# Substitutions in a nanobody against an IclR-type protein

The target is an HTH iclR-type domain-containing protein from Gammaproteobacteria: MIEDDDTHRLQQALAALQAACPELDPSAVVVLLATREYRATGRDKGINTALLAQQLGFEHAMVYRAATELETRGYISSTPVGGASPALRLMPL

The starting nanobody is: QVQLQESGGGLVQAGGSLRLSCAASGTDVSINTVGWYRQAPGKEREFVATIYPNGLTIYADSVKGRFTISRDNAKNTVYLQMNSLKPEDTAVYYCAVNSGLGIGLRVGNAYWGQGTQVTVSS

Computed backbone of the complex, before any changes:
């Protein structure tokens, strides 16, 4: 059985966020929710877009564009992650 | 025990259509996230489409407008309707089920089908 307790809560949260933010592209809604849920785990730093893409099953470019939309609209802040591949670390606002 | 069986693949000419099915047992597609992925020879597996329990759908840019993911809860089955097929769509198509949004998901948490071959000839 895959983690059923979180599925109901997260899917309800997804529906609520989609309703609250009708201007966001669907992928941006999912990225925003995931960014908030990651921060809520008590981690000191936000999740980077490469890890987030892996966890969500999306292409990194999709997550990167979604993060850019979210930052432009004021939902998150981002900082570049050093290294060989471009990625952003995301913090919910 | 979760089992996924893809079907509906085959050979089709460019511009044609196919409908793939992912029949699930041991899990409920109405309360889980289900996605389609594909892998062409010599390439990494790539995302195609996802459907969430609330009905939200997300598509890769390369298929948006041509492919439609849908779900029939009574049959515990997820579909991929593929229209306007191109040779670049040639791949083995896999469905996968995940209980969450991926947050906290570890490598190997998703369940995968065995795949169905789609070949698009010019």
């Amino acid at each position: 059985m895959i983690e059923d307790d979180d599925t109901h809560r997260l899917q309800q949260a997804l529906a609520a966020l989609q309703a609250a933010c009708p201007e966001l592209d669907p992928s941006a809604v999912v990225v925003l929710l995931a960014t908030r849920e990651y921060r809520a785990t008590g981690r000191d730093k936000g999740i980077n877009t490469a890890l987030l893409a892996q966890q969500l099953g999306f292409e990194h470019a999709m997550v990167y564009r979604a993060a850019t939309e979210l930052e432009t609209r004021g939902y998150i802040s981002s900082t570049p992650v050093g290294g060989a591949s471009p990625a952003l670390r995301l913090m919910p606002l | 025990q979760v089992q996924l069986q893809e079907s509906g693949g085959g050979l089709v000419q460019a511009g044609g259509s196919l409908r793939l099915s992912c029949a699930a047992s041991g899990t409920d597609v109405s309360i889980n996230t289900v996605g389609w992925y594909r892998q062409a020879p010599g390439k990494e597996r790539e995302f195609v489409a996802t459907i969430y329990p609330n009905g939200l759908t997300i598509y890769a840019d390369s298929v948006k407008g041509r492919f439609t993911i849908s779900r029939d809860n009574a049959k515990n089955t997820v579909y991929l309707q593929m229209n306007s097929l191109k040779p670049e769509d040639t791949a083995v198509y896999y469905c996968a089920v995940n209980s969450g949004l991926g947050i906290g998901l570890r490598v190997g948490n998703a369940y995968w089908g065995q795949g169905t071959q789609v070949t698009v000839s010019s």

The site is mostly helical. The binder's CDR2 covers target L14, P26, V30 and F58, while CDR3 reaches target I2, L10, L33 and A34. Binder T33 and N54 hydrogen-bond to target Q11 and Q18, respectively. Numbering is sequential along each chain, not by an antibody scheme.

All structures and binding effects here are computed rather than measured. Each mutant is made from, and compared with, the best so far, the working design.

## D28->I

D28->I seems to help predicted binding and is carried forward. Neither side chain at this CDR1 position holds a target contact, so the effect is presumably indirect. Elsewhere, binder N54, L56 and S99 pick up target A15, Q18 and T7, while binder I103 leaves target E37.

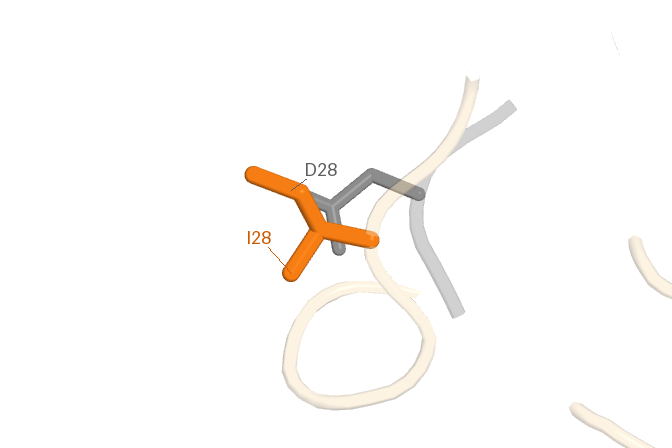
D28->I, with the old side chain gray and the new orange; target residues, blue in close-ups, are too distant to appear here. The close-ups each come from a single predicted structure, whose polar contacts are dashed; the discussion ignores those that don't recur across predictions.

## I31->R + Y52->F

With I31->R + Y52->F, predicted recognition is poorer than in the working design. In CDR1, R31 trades a glancing contact with target Q11 for a salt bridge to target E3. In CDR2, F52 keeps target L14 and V30 and adds Q11. Packing is lost elsewhere, on target Q18, T7 and A34, which may outweigh these gains.

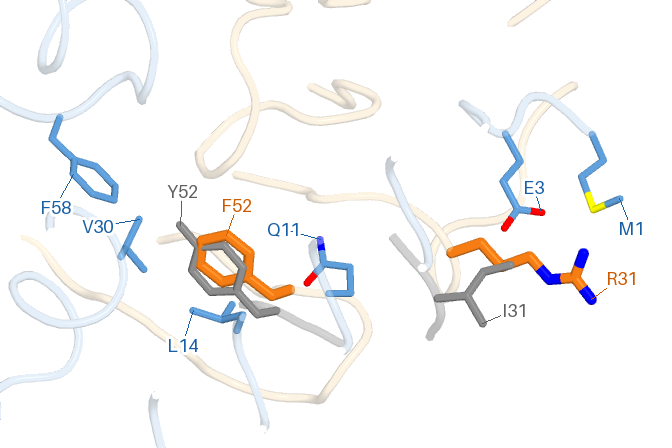
I31->R + Y52->F near target E3, Q11, L14 and V30.

## I31->G + Y52->I + I58->S + G104->D

With I31->G + Y52->I + I58->S + G104->D, the modelled complex seems far more loosely bound. The binder cannot be placed reliably, so only the old contacts offer clues. Binder Y52 and I58 normally cover the patch around target V30, and G104 bonds backbone to backbone with target Q55. Disturbing either arrangement could be costly.

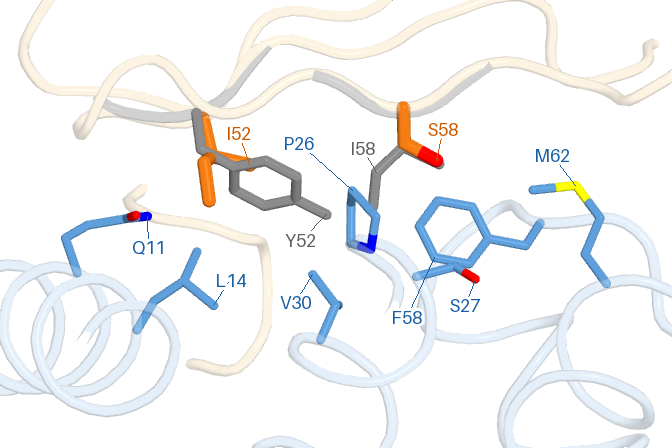
Y52->I + I58->S laid onto the earlier pose, near target L14, P26, V30 and F58.

## L56->V + Y59->F + L101->V + G102->D

L56->V + Y59->F + L101->V + G102->D greatly weakens predicted binding. The shorter V56 only grazes target Q18 and P26, and V101 exchanges packing on target L33 and A34 for a backbone bond to target T7. Binder positions 59 and 102 stay marginal. The pose shifts, and binder T33 and N54 lose their hydrogen bonds. The leucines' reach may matter, though neither is tested alone.

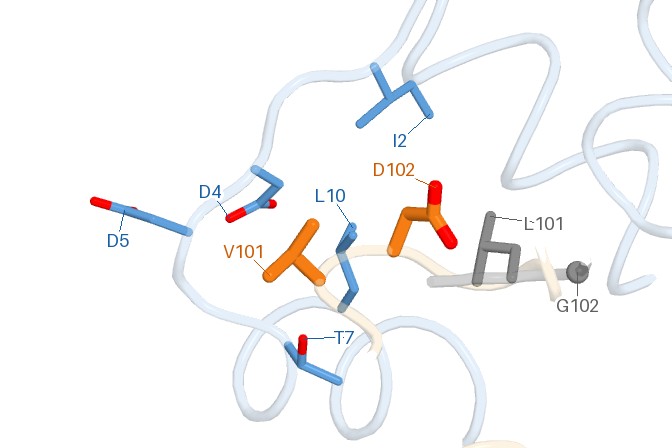
L101->V + G102->D near target I2, T7 and L10, with the old binder laid onto the new pose.

## I31->S + I58->V + I103->P + A110->S

I31->S + I58->V + I103->P + A110->S is predicted to help binding, and all four enter the working design. In CDR3, P103 rests on target G57, which isoleucine only brushes, and proline may also stiffen the loop. V58 gives up target V30 but retains P26, S27 and F58. Binder S31 and S110 make no lasting contact. The credit cannot be apportioned.

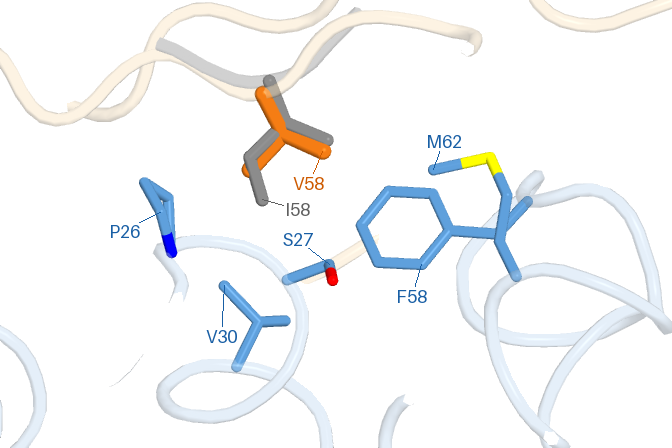
I58->V near target P26, S27, V30 and F58.

## V58->A + Y59->F

In the V58->A + Y59->F mutant, modelled recognition is poorer. A58 still reaches target F58 but loses P26 and S27, while either ring at binder position 59 only skims target M62. The lost CDR2 packing is the likelier cause.

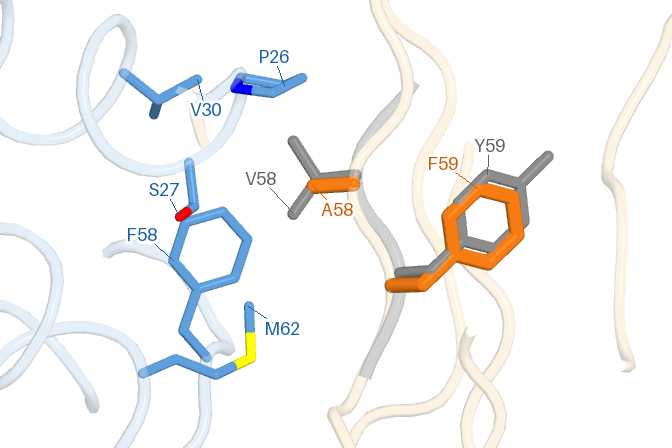
V58->A + Y59->F near target P26, S27, F58 and M62.

## P53->S + R106->I

With P53->S + R106->I, the computed complex seems about as tightly bound, so the working design stands. S53 preserves proline's packing on target Q11 and adds a backbone bond to it. In CDR3, I106 swaps a faint contact with target I2 for packing on target Q55. Binder K64 loses its salt bridge to target D25, and binder S99 its backbone bond to target Q11.

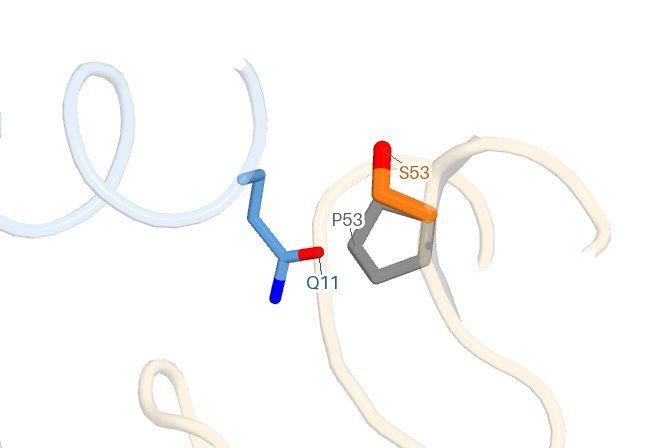
P53->S beside target Q11.

## R106->I

R106->I alone leaves predicted binding about as it is and is not kept. The same gain at target Q55 and losses at target D25 and Q11 appear, and may cancel. This suggests that P53->S is also roughly neutral.

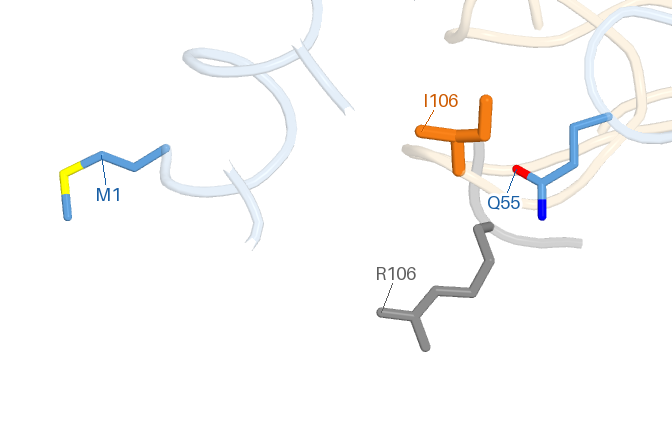
R106->I near target M1 and Q55.

## T33->F + S99->R + G100->S + V107->T

T33->F + S99->R + G100->S + V107->T seems to hurt predicted binding badly. Binder T33 in CDR1 and S99 and G100 in CDR3 all hydrogen-bond to target Q11, and none of their replacements does. T107 loses target I2, and CDR3 packing on target L33, A34 and G57 also goes. Dismantling the bonds around that glutamine plausibly contributes.

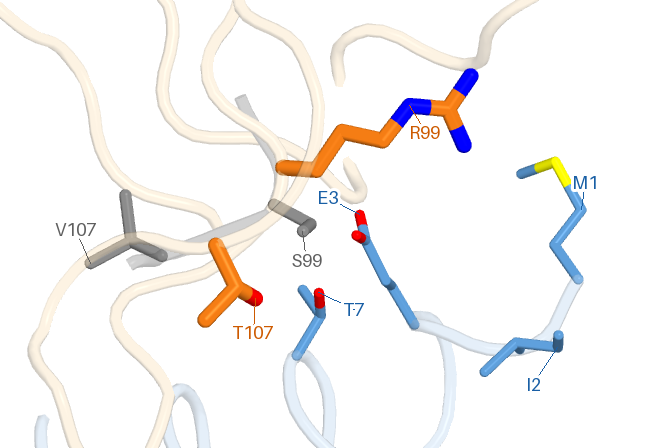
S99->R + V107->T near target M1, I2, E3 and T7.

## T33->F + P53->L + T57->L + G102->A

With T33->F + P53->L + T57->L + G102->A, recognition is predicted to be far poorer. L53, L57 and A102 make much the same contacts as before. F33, lacking threonine's hydroxyl, loses target Q11, as do the backbones of binder S99 and G100. This points again to that network, without isolating a culprit.

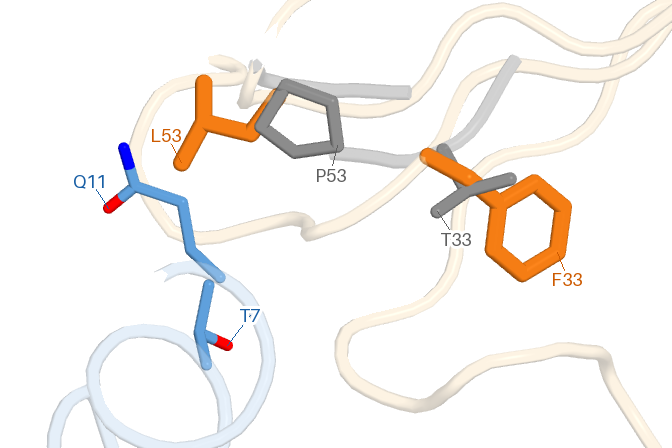
T33->F + P53->L near target T7 and Q11.

## R106->L + V107->A

With R106->L + V107->A, the modelled complex seems about as tight, and the working design is unchanged. Both CDR3 positions lose target I2, which R106 grazes and V107 lies against, and binder S99 loses its bond to target Q11. These contacts appear dispensable here.

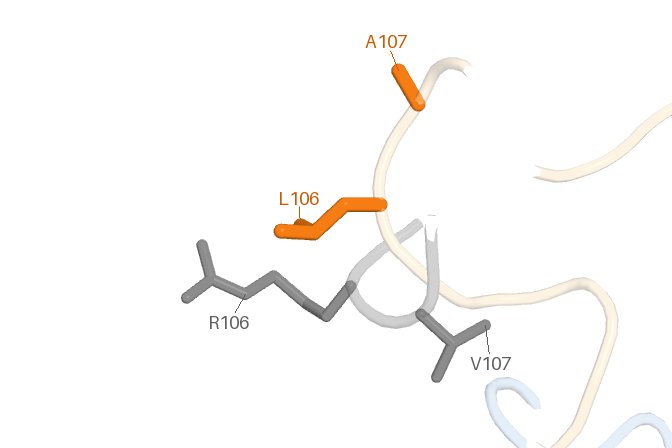
R106->L + V107->A, with the old binder laid onto the new pose and no target residue in range.

## P53->N + T57->W

P53->N + T57->W sharply weakens computed binding. Local CDR2 contacts do not explain it: N53 still meets target Q11, and W57, like threonine, hardly reaches target P26. Elsewhere, binder K64 loses target D25 and binder G100 its bond to target Q11, suggesting an indirect disturbance.

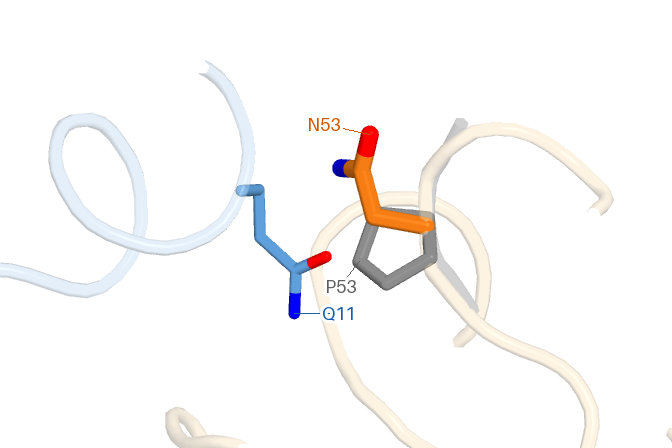
P53->N beside target Q11.

## L105->S + V107->P

L105->S + V107->P seems to help modelled binding, and both join the working design. Where leucine has no stable partner, S105 lies against target Q55 and bonds with it backbone to backbone. P107 releases target I2, but binder N32 and V97 take it up, and the backbone bond from binder S99 moves from target Q11 to T7. Together the substitutions may reshape CDR3 for a better fit.

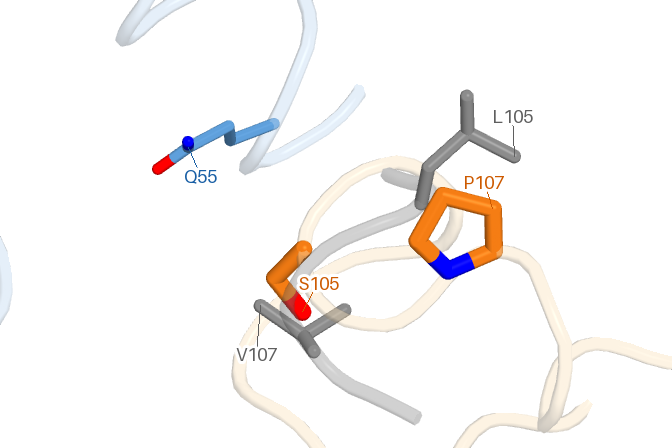
L105->S + V107->P near target Q55, with the old binder laid onto the new pose.

## N54->H

In the N54->H mutant, predicted recognition is far poorer. The CDR2 asparagine sits against target A15 and hydrogen-bonds to target Q18. Histidine instead bonds to the backbone of target L56, in a different pose. Its larger ring probably cannot reproduce the amide's geometry.

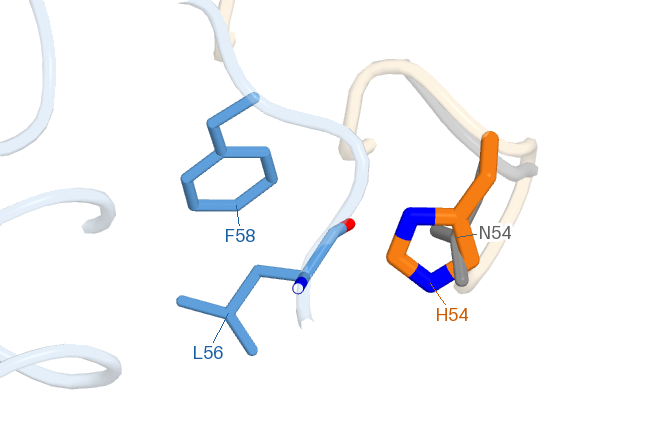
N54->H near target L56 and F58, with the old binder laid onto the new pose.

## T57->F + G104->D

With T57->F + G104->D, the complex is expected to be far looser, and no reliable pose emerges. Binder T57 only brushes target P26, whereas G104 bonds to the backbone of target Q55, perhaps in a conformation that needs glycine. Bulk at position 57 could also be responsible.

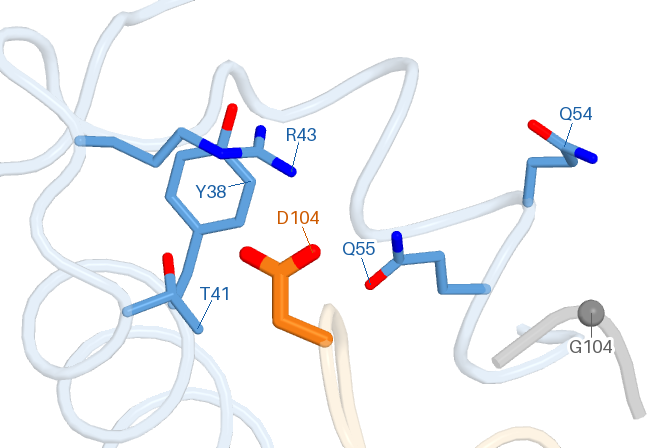
G104->D laid onto the earlier pose, near target Y38, R43, Q54 and Q55.

## N98->D

N98->D greatly weakens predicted binding. This CDR3 asparagine scarcely meets target I2. The aspartate, in a different pose, hydrogen-bonds to target S27 but lies against the like charge of target D25. The neutral amide may support the loop's shape, or the added charge may disfavor the original pose.

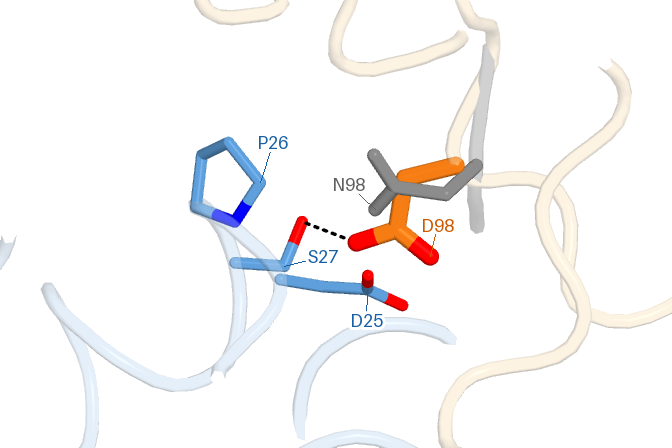
N98->D near target D25, P26 and S27, with the old binder laid onto the new pose.

## The resulting design

The best design carries D28->I + I31->S + I58->V + I103->P + L105->S + V107->P + A110->S. It has a confidently modelled interface and is predicted to bind far better than the start.

Its sequence is: QVQLQESGGGLVQAGGSLRLSCAASGTIVSSNTVGWYRQAPGKEREFVATIYPNGLTVYADSVKGRFTISRDNAKNTVYLQMNSLKPEDTAVYYCAVNSGLGPGSRPGNSYWGQGTQVTVSS

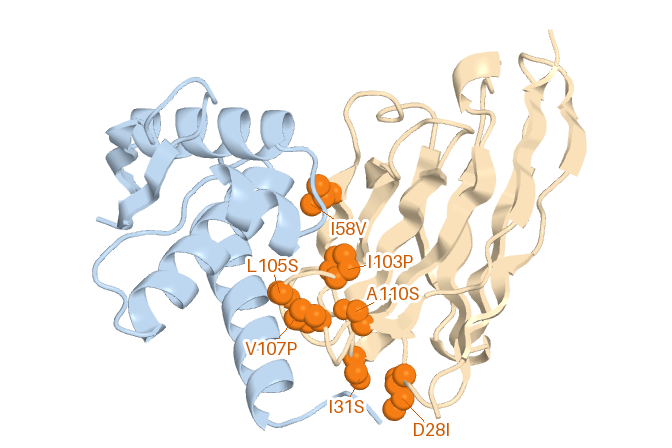
The final complex, target pale blue and binder pale orange, with side chains that differ from the start as orange spheres.

## What this target wants

The predictions favor hydrophobic cover with enough reach: binder Y52 and L56 over target L14, valine rather than alanine at binder 58 against target P26 and F58, and binder L101 on target L10, L33 and A34. In the framework, F47 covers target F58 and M62 and D61 pairs with target R65, though neither is varied.

They also favor compact polar residues and accessible backbone: binder T33 and G100 at target Q11, binder N54 at target Q18, and binder G104 and S105 along target Q55, flanked by prolines at 103 and 107. Binder R106 ends up paired with target D4 and D6, so its earlier tolerance of substitution may no longer hold.

The clearest things to avoid are histidine at binder 54 and aspartate at 98. Phenylalanine at 33, bulk at 57 and aspartate at 104 are also disfavored in the predictions, but that evidence comes only from combined substitutions.